Binder substitutions on a helical face of acylphosphatase

The binder covers a surface of acylphosphatase from Methanoregulaceae that is formed by two helical stretches and the loops beside them. Aromatic and aliphatic side chains lie there among several aspartates and an arginine, so the site offers both hydrophobic packing and charged partners. The binder is a helical miniprotein of 86 residues. Nothing here has been measured: the structures and all effects on binding come from a computational model.

Target sequence: MKKVLVRVRGRVQGVGFRYFVRDAAMIHGVTGWVKNNPDGSVSVAASGEEGILRDFLQDLWAKDDPIIRVNAMHTEWHDADNPGEGFEIRR

Starting binder sequence: MSGKPLSPEAEEYYRANREELLRRAREELGPEFSEEDVEEVERAAAATGVAELAPAPPEDVAWLLDYGLLRFLRLAKRFLRRRRAR

Predicted starting complex, target first:
């Protein structure tokens, strides 16, 4: 069980990206949250099996999306003891 | 205390649009996927999209109705392809 903390930069606010992250999390079965940051980036916390998290992170690049544009992604990996439940969009 | 009951408007939207959601899912997935795959994707879309749409800010409505669903279907298709490749 792993946890990843992610900061995503690019055209990622005001374009539906938080909903996109939640949908990807639901499809992959990861738990956590996503929120907009004041500086225009988006923070994501996700917990799950490492292989599943790597596939989830790959989808967050939003490849071929005509509106979302991810320019950079910074990740920090941690061991996780207790995953939360669900995946929420934070304000 | 209650969970996430659908508003009457969201529930009616889902009912009125279920067949359209299935049609769009079949179109995006294509003939390489079974009807069970299409129904799985539609059920996941309904659980995520319709229940989460109301109430939405005005600037987000177009995303939820057009691009949100398309993005979801494309994510689901990629996931199903990965599952098949194993």
């Amino acid at each position: 069980m792993k946890k990843v903390l992610v900061r995503v930069r690019g055209r990622v606010q005001g374009v539906g990206f938080r909903y996109f992250v939640r949908d990807a999390a639901m499809i992959h079965g990861v738990t956590g949250w996503v929120k907009n940051n004041p500086d225009g980036s988006v923070s994501v916390a996700a917990s799950g099996e490492e292989g599943i998290l790597r596939d989830f992170l790959q989808d967050l690049w939003a490849k071929d999306d005509p509106i979302i544009r991810v320019n950079a992604m910074h990740t920090e990996w941690h061991d996780a003891d207790n995953p939360g439940e669900g995946f929420e969009i934070r304000r | 205390m209650s969970g996430k009951p659908l508003s009457p408007e969201a529930e009616e939207y889902y009912r009125a649009n279920r067949e359209e959601l299935l049609r769009r899912a079949r179109e995006e997935l294509g003939p390489e996927f079974s009807e069970e795959d299409v129904e799985e994707v539609e059920r996941a879309a309904a659980a995520t999209g319709v229940a989460e749409l109301a109430p939405a800010p005005p600037e987000d409505v177009a995303w939820l109705l057009d691009y949100g669903l398309l993005r979801f279907l494309r994510l689901a298709k990629r996931f199903l392809r990965r599952r098949r490749a194993r």

In the starting model, the binder's third helix supplies most of the interface. Its Trp63, Tyr67 and Arg71 meet the target's loops, its Phe72, Leu75 and Phe79 gather around target Ile27, and its Arg78 and Arg82 pair with target Asp59. From the binder's second helix, Thr48 rests on target Met26 and Glu52 forms a salt bridge with target Arg22. Each trial makes a substitution in the parent, meaning the best design up to that point, and is judged against it.

Trial 1 makes R82M, which gives a large predicted loss. In the parent, Arg82 on the third helix lies against target Asp55 and forms a salt bridge with target Asp59. Methionine is also long and flexible, but it has no charge to offer these carboxylates, which is a likely reason for the loss. The model cannot place the variant on the target with confidence, so the methionine's own contacts are unknown.

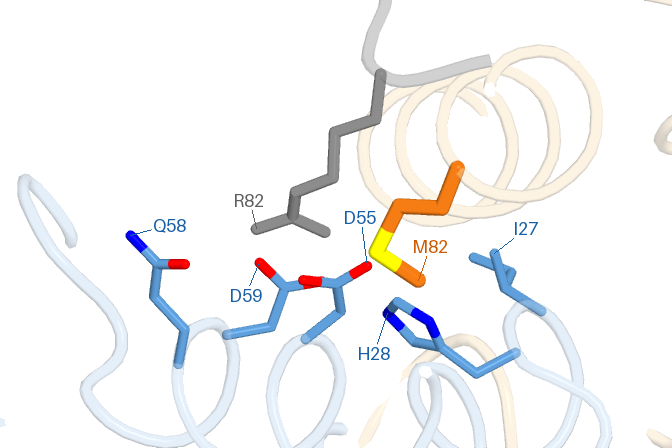
R82M laid onto the parent's pose, with the old side chain in gray, the new one in orange and target Ile27, His28, Asp55, Gln58 and Asp59 in blue. Throughout, dashed lines are the polar contacts of just the one model drawn; the discussion ignores those that don't recur across predictions.

In trial 2, F72Y is strongly disfavored by the calculation. Binder Phe72 sits against target Asp23 and Ile27, and the tyrosine variant has no dependable bound arrangement. The only chemical difference is a hydroxyl at the tip of the ring. A hydroxyl needs both room and a hydrogen-bond partner when it leaves water, and this spot may lack one or both.

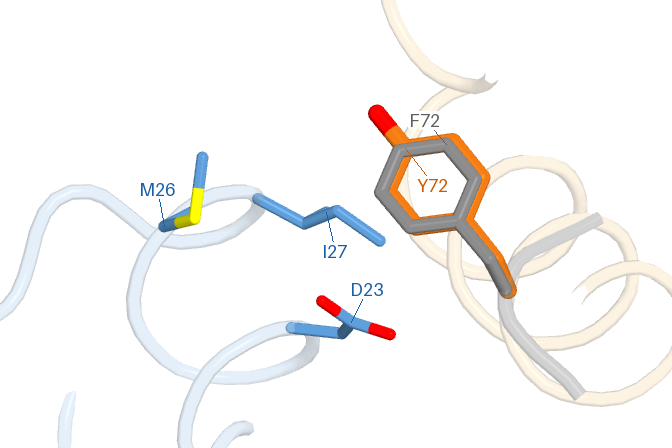
F72Y beside target Asp23, Met26 and Ile27.

Trial 3 introduces F79R, and the variant is predicted to bind much more weakly. Binder Phe79, two turns further along the third helix, covers target Ile27 and His28. With arginine there, the binder's placement becomes uncertain. A flexible, charged side chain is probably a poor replacement for a flat, nonpolar ring against an isoleucine.

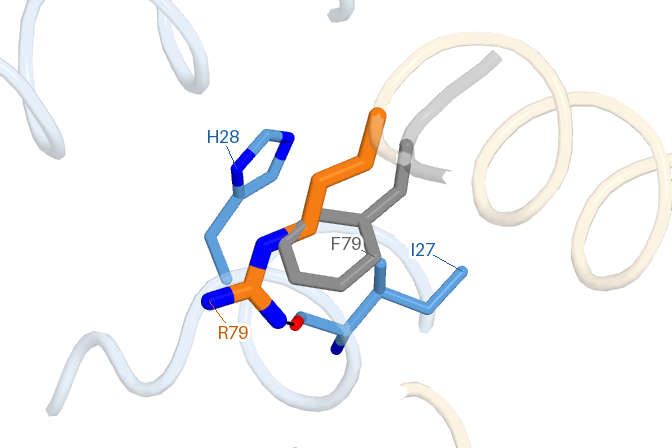
F79R with target Ile27 and His28.

F72W, in trial 4, is predicted to impair binding severely. The parent's phenyl ring packs against target Asp23 and Ile27, whereas the tryptophan variant yields no reliable complex. Tryptophan and tyrosine are both larger than phenylalanine and both add a polar group, so aromatic character alone does not seem to satisfy this position.

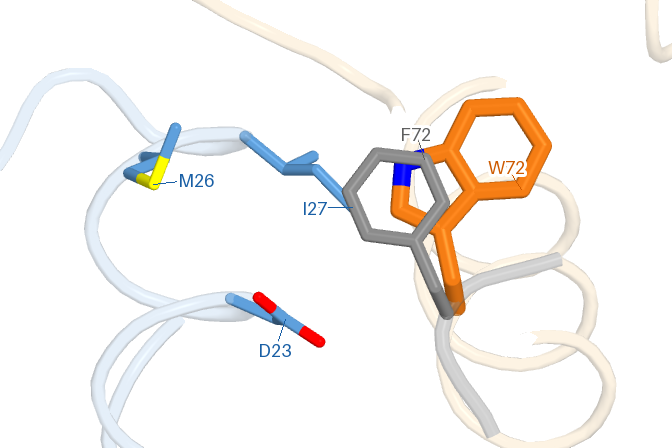
F72W shown with target Asp23, Met26 and Ile27.

Trial 5 tests A76M, and the result is a large predicted loss. Binder Ala76, also on the third helix, only grazes target Ile27. A longer hydrophobic side chain could in principle extend that contact, but the model finds no convincing fit for the variant. One interpretation is that alanine leaves the room its neighbors need to settle around the isoleucine.

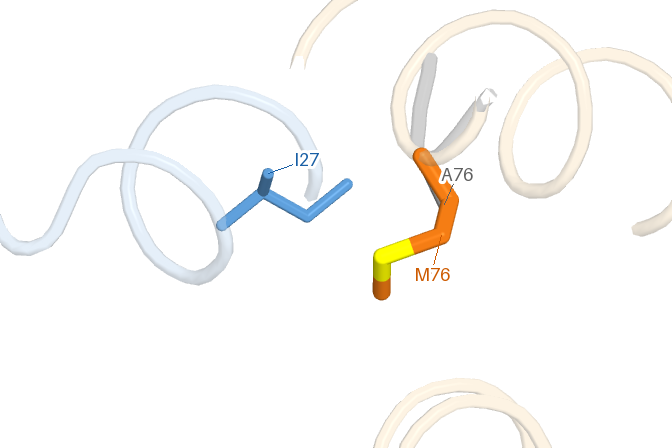
A76M next to target Ile27.

Trial 6, A76F, is disfavored too, though less heavily than the methionine. The alanine's light contact with target Ile27 again gives way to a complex too uncertain to interpret. Both results are consistent with limited space at binder position 76, but the contacts do not explain why the ring costs less.

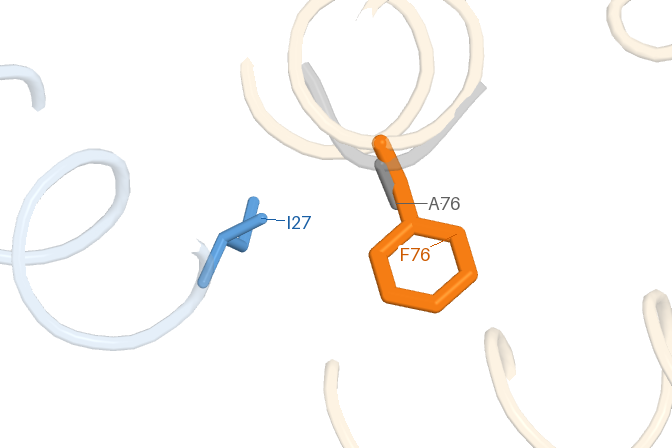
A76F next to target Ile27.

Trial 7 makes T48R, which gives a large predicted gain. Thr48 on the binder's second helix touches target Met26. Arginine preserves that contact and also reaches target Asp23, packing against it and forming a salt bridge. Elsewhere, binder Met1 comes to rest on target Ile27. The gain plausibly reflects how arginine is built, with a hydrocarbon stem suited to the methionine and a positive tip suited to the adjacent aspartate. T48R is carried forward, and this variant replaces the starting design as the parent.

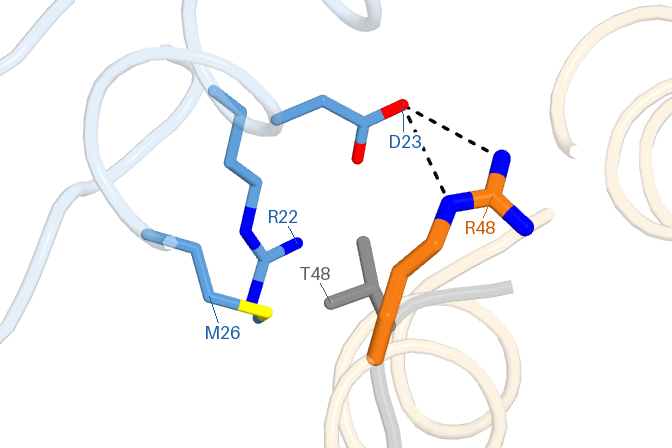
T48R with target Arg22, Asp23 and Met26.

In trial 8, E52V is predicted to weaken binding greatly. In this parent, Glu52 on the second helix no longer shows its salt bridge to target Arg22 and sits close to the like charge of target Asp23. Removing that repulsion might be expected to help, yet the valine variant cannot be positioned with confidence. The contacts do not account for this result, and the parent keeps its glutamate.

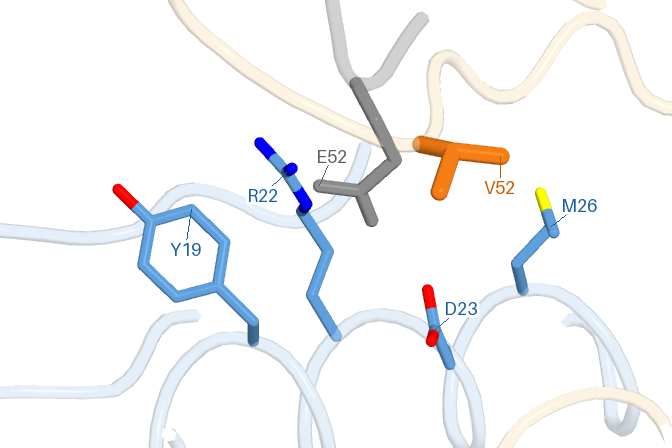
E52V near target Tyr19, Arg22, Asp23 and Met26.

Trial 9 introduces L75W, which the calculation strongly disfavors. Binder Leu75 lies at the center of the interface, surrounded by target Phe20, Asp23, Ala24, Ile27 and Asp59. No trustworthy complex emerges with tryptophan. In such an enclosed spot, the much larger indole probably holds the third helix away from the target.

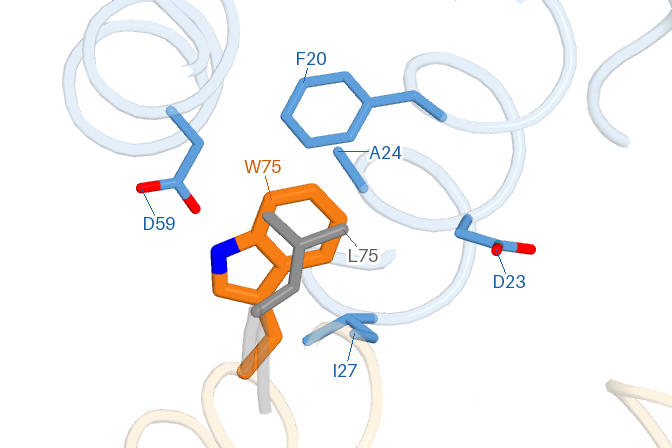
L75W among target Phe20, Asp23, Ala24, Ile27 and Asp59.

L75F, in trial 10, is likewise a large predicted loss. Phenylalanine is closer to leucine in size, but the model again fails to settle on a bound position, leaving no sign that the packing between target Phe20 and Ile27 survives. The two results suggest that this site takes a branched aliphatic side chain more readily than a rigid ring.

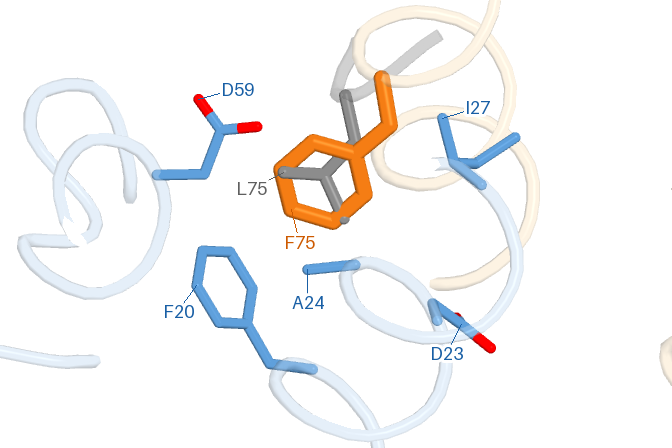
L75F among target Phe20, Asp23, Ala24, Ile27 and Asp59.

Trial 11 repeats F72Y on the parent carrying T48R, and the variant is again predicted to bind far more weakly. Binder Phe72 still lies on target Asp23 and Ile27 in this parent, and the tyrosine version still has no credible placement. The apparent intolerance of the hydroxyl thus holds whether or not binder Arg48 is there to pair with the aspartate.

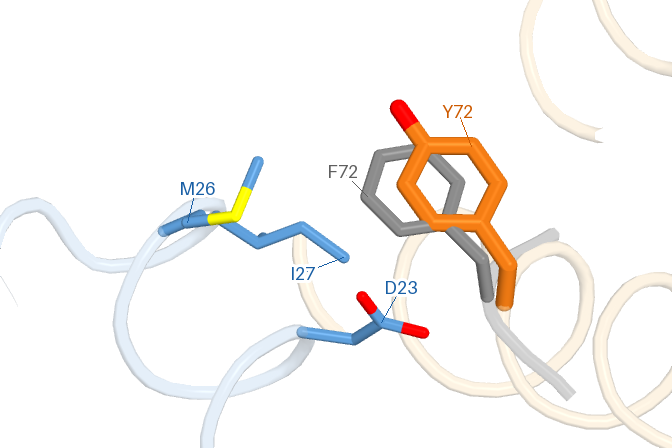
F72Y with target Asp23, Met26 and Ile27.

Trial 12 tests R48F, which is predicted to impair binding sharply. The phenylalanine still touches target Asp23, but the arginine's salt bridge to that residue and its packing on target Met26 are gone. Binder Leu64 also loses contact with target Tyr19. Since neither threonine nor phenylalanine matches arginine here, its advantage probably comes from charge and reach more than from bulk.

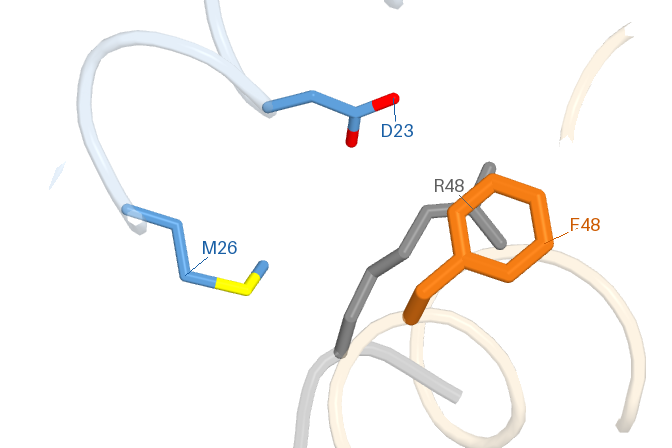
R48F beside target Asp23 and Met26.

In trial 13, P55T is strongly favored by the calculation. Pro55, at the end of the binder's second helix, makes only glancing contact with target Arg22, while threonine forms a hydrogen bond to it. Proline has no polar side-chain group, so the new bond is a reasonable explanation, although releasing the backbone from the proline ring may contribute as well. The parent becomes T48R/P55T.

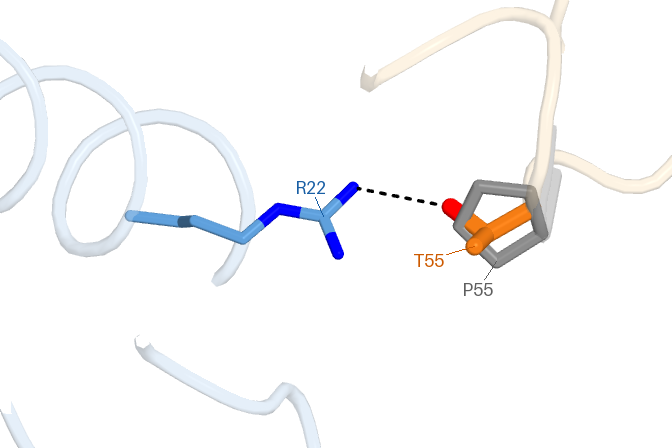
P55T with target Arg22.

Trial 14 makes R78S and leaves predicted binding essentially unchanged. In the parent, Arg78 on the third helix forms salt bridges with target Asp59 and Asp64, whereas serine scarcely reaches the former. Salt bridges open to water often contribute little net energy, and binder Arg82 may already serve this acidic patch well enough. The substitution is not kept.

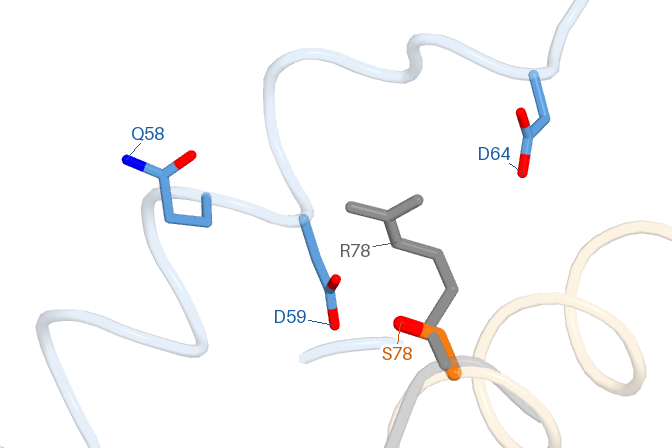
R78S near target Gln58, Asp59 and Asp64.

F79W, in trial 15, is about neutral in the calculation. Binder Phe79 contacts target Ile27 and His28, and tryptophan retains the isoleucine contact while giving up the histidine. Set beside the arginine result, which comes from an earlier parent, this suggests that a nonpolar ring over target Ile27 is what matters most here. The parent retains phenylalanine.

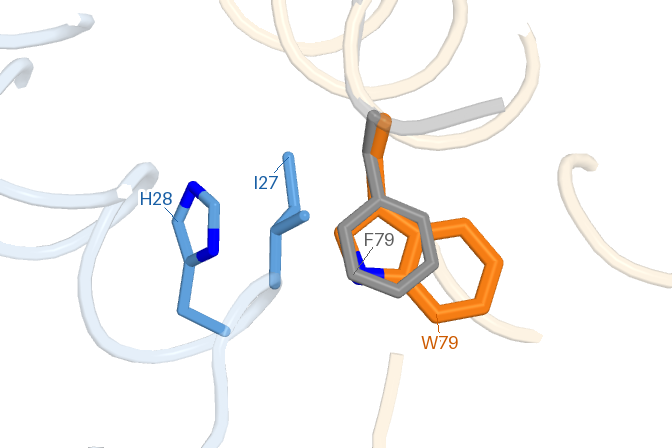
F79W beside target Ile27 and His28.

Trial 16 applies E52V to the T48R/P55T parent, where it is predicted to improve binding. Binder Glu52 here has a salt bridge with target Arg22 but remains near the negative charge of target Asp23. Valine gives up both the attraction and the repulsion, and only brushes the arginine. Nearby, target Tyr19 gains packing from binder Ala56 and loses its hydrogen bond and packing with binder Asp60.

Relief of repulsion cannot be the whole explanation, because the same substitution is a large predicted loss in trial 8. The two parents differ only at position 55, so the effect depends on that residue. Possibly binder Thr55 holds target Arg22 well enough to make the glutamate dispensable, though the contacts do not establish this. E52V is carried forward.

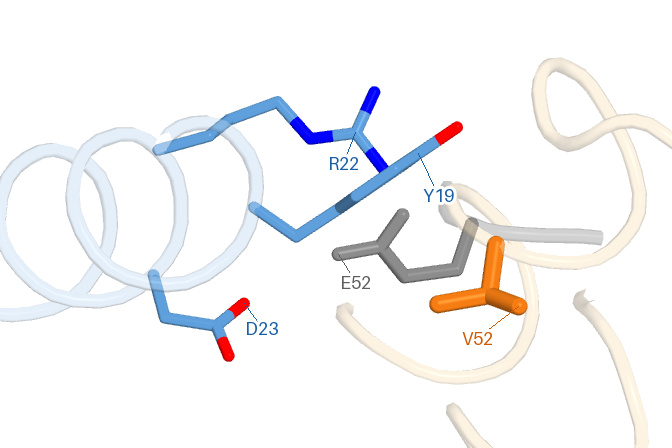
E52V near target Tyr19, Arg22 and Asp23.

The best design of the series is T48R/E52V/P55T. It is predicted to bind much more tightly than the starting design, and its interface is modelled with confidence.

Final binder sequence: MSGKPLSPEAEEYYRANREELLRRAREELGPEFSEEDVEEVERAAAARGVAVLATAPPEDVAWLLDYGLLRFLRLAKRFLRRRRAR

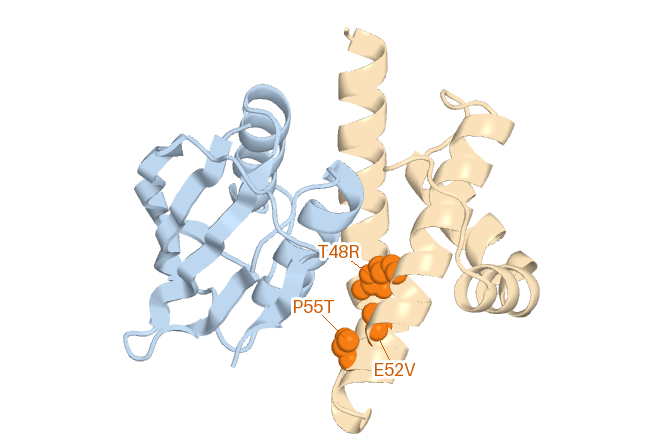
The whole final complex, with the target in pale blue, the binder in pale orange and the side chains of T48R/E52V/P55T as orange spheres.

On this target, the predictions favor a closely fitted hydrophobic center around target Phe20, Ala24 and Ile27. The binder supplies it with leucine at position 75, phenylalanine at 72, a small alanine at 76 and an aromatic ring, phenylalanine or tryptophan, at 79. They disfavor larger side chains at 72, 75 and 76, even a single added hydroxyl at 72, and they disfavor arginine at 79.

Around that center, the predictions favor long, positively charged side chains facing the target's aspartates: binder Arg48 for target Asp23, and binder Arg82 for target Asp55 and Asp59. The nonpolar replacements tried at these positions bring large predicted losses, whereas binder position 78 tolerates serine. Opposite target Arg22, the preference is for a hydrogen-bonding threonine at binder position 55, with valine favored at 52 once that threonine is present and disfavored alongside the original proline.

The rest of the final interface is untested by substitution. Binder Arg71 hydrogen-bonds to the backbone of target Val15, pairs with target Asp65 and packs against target Phe20 and Ile68. Binder Tyr67 hydrogen-bonds to the same aspartate and rests on target Ile67, while binder Trp63 covers target Gly16. Binder Ala56 and Leu64 meet target Tyr19, and binder Met1 packs against target Ile27 with a hydrogen bond between their backbones. These contacts belong to the design the predictions favor most, but the trials do not show how much each contributes.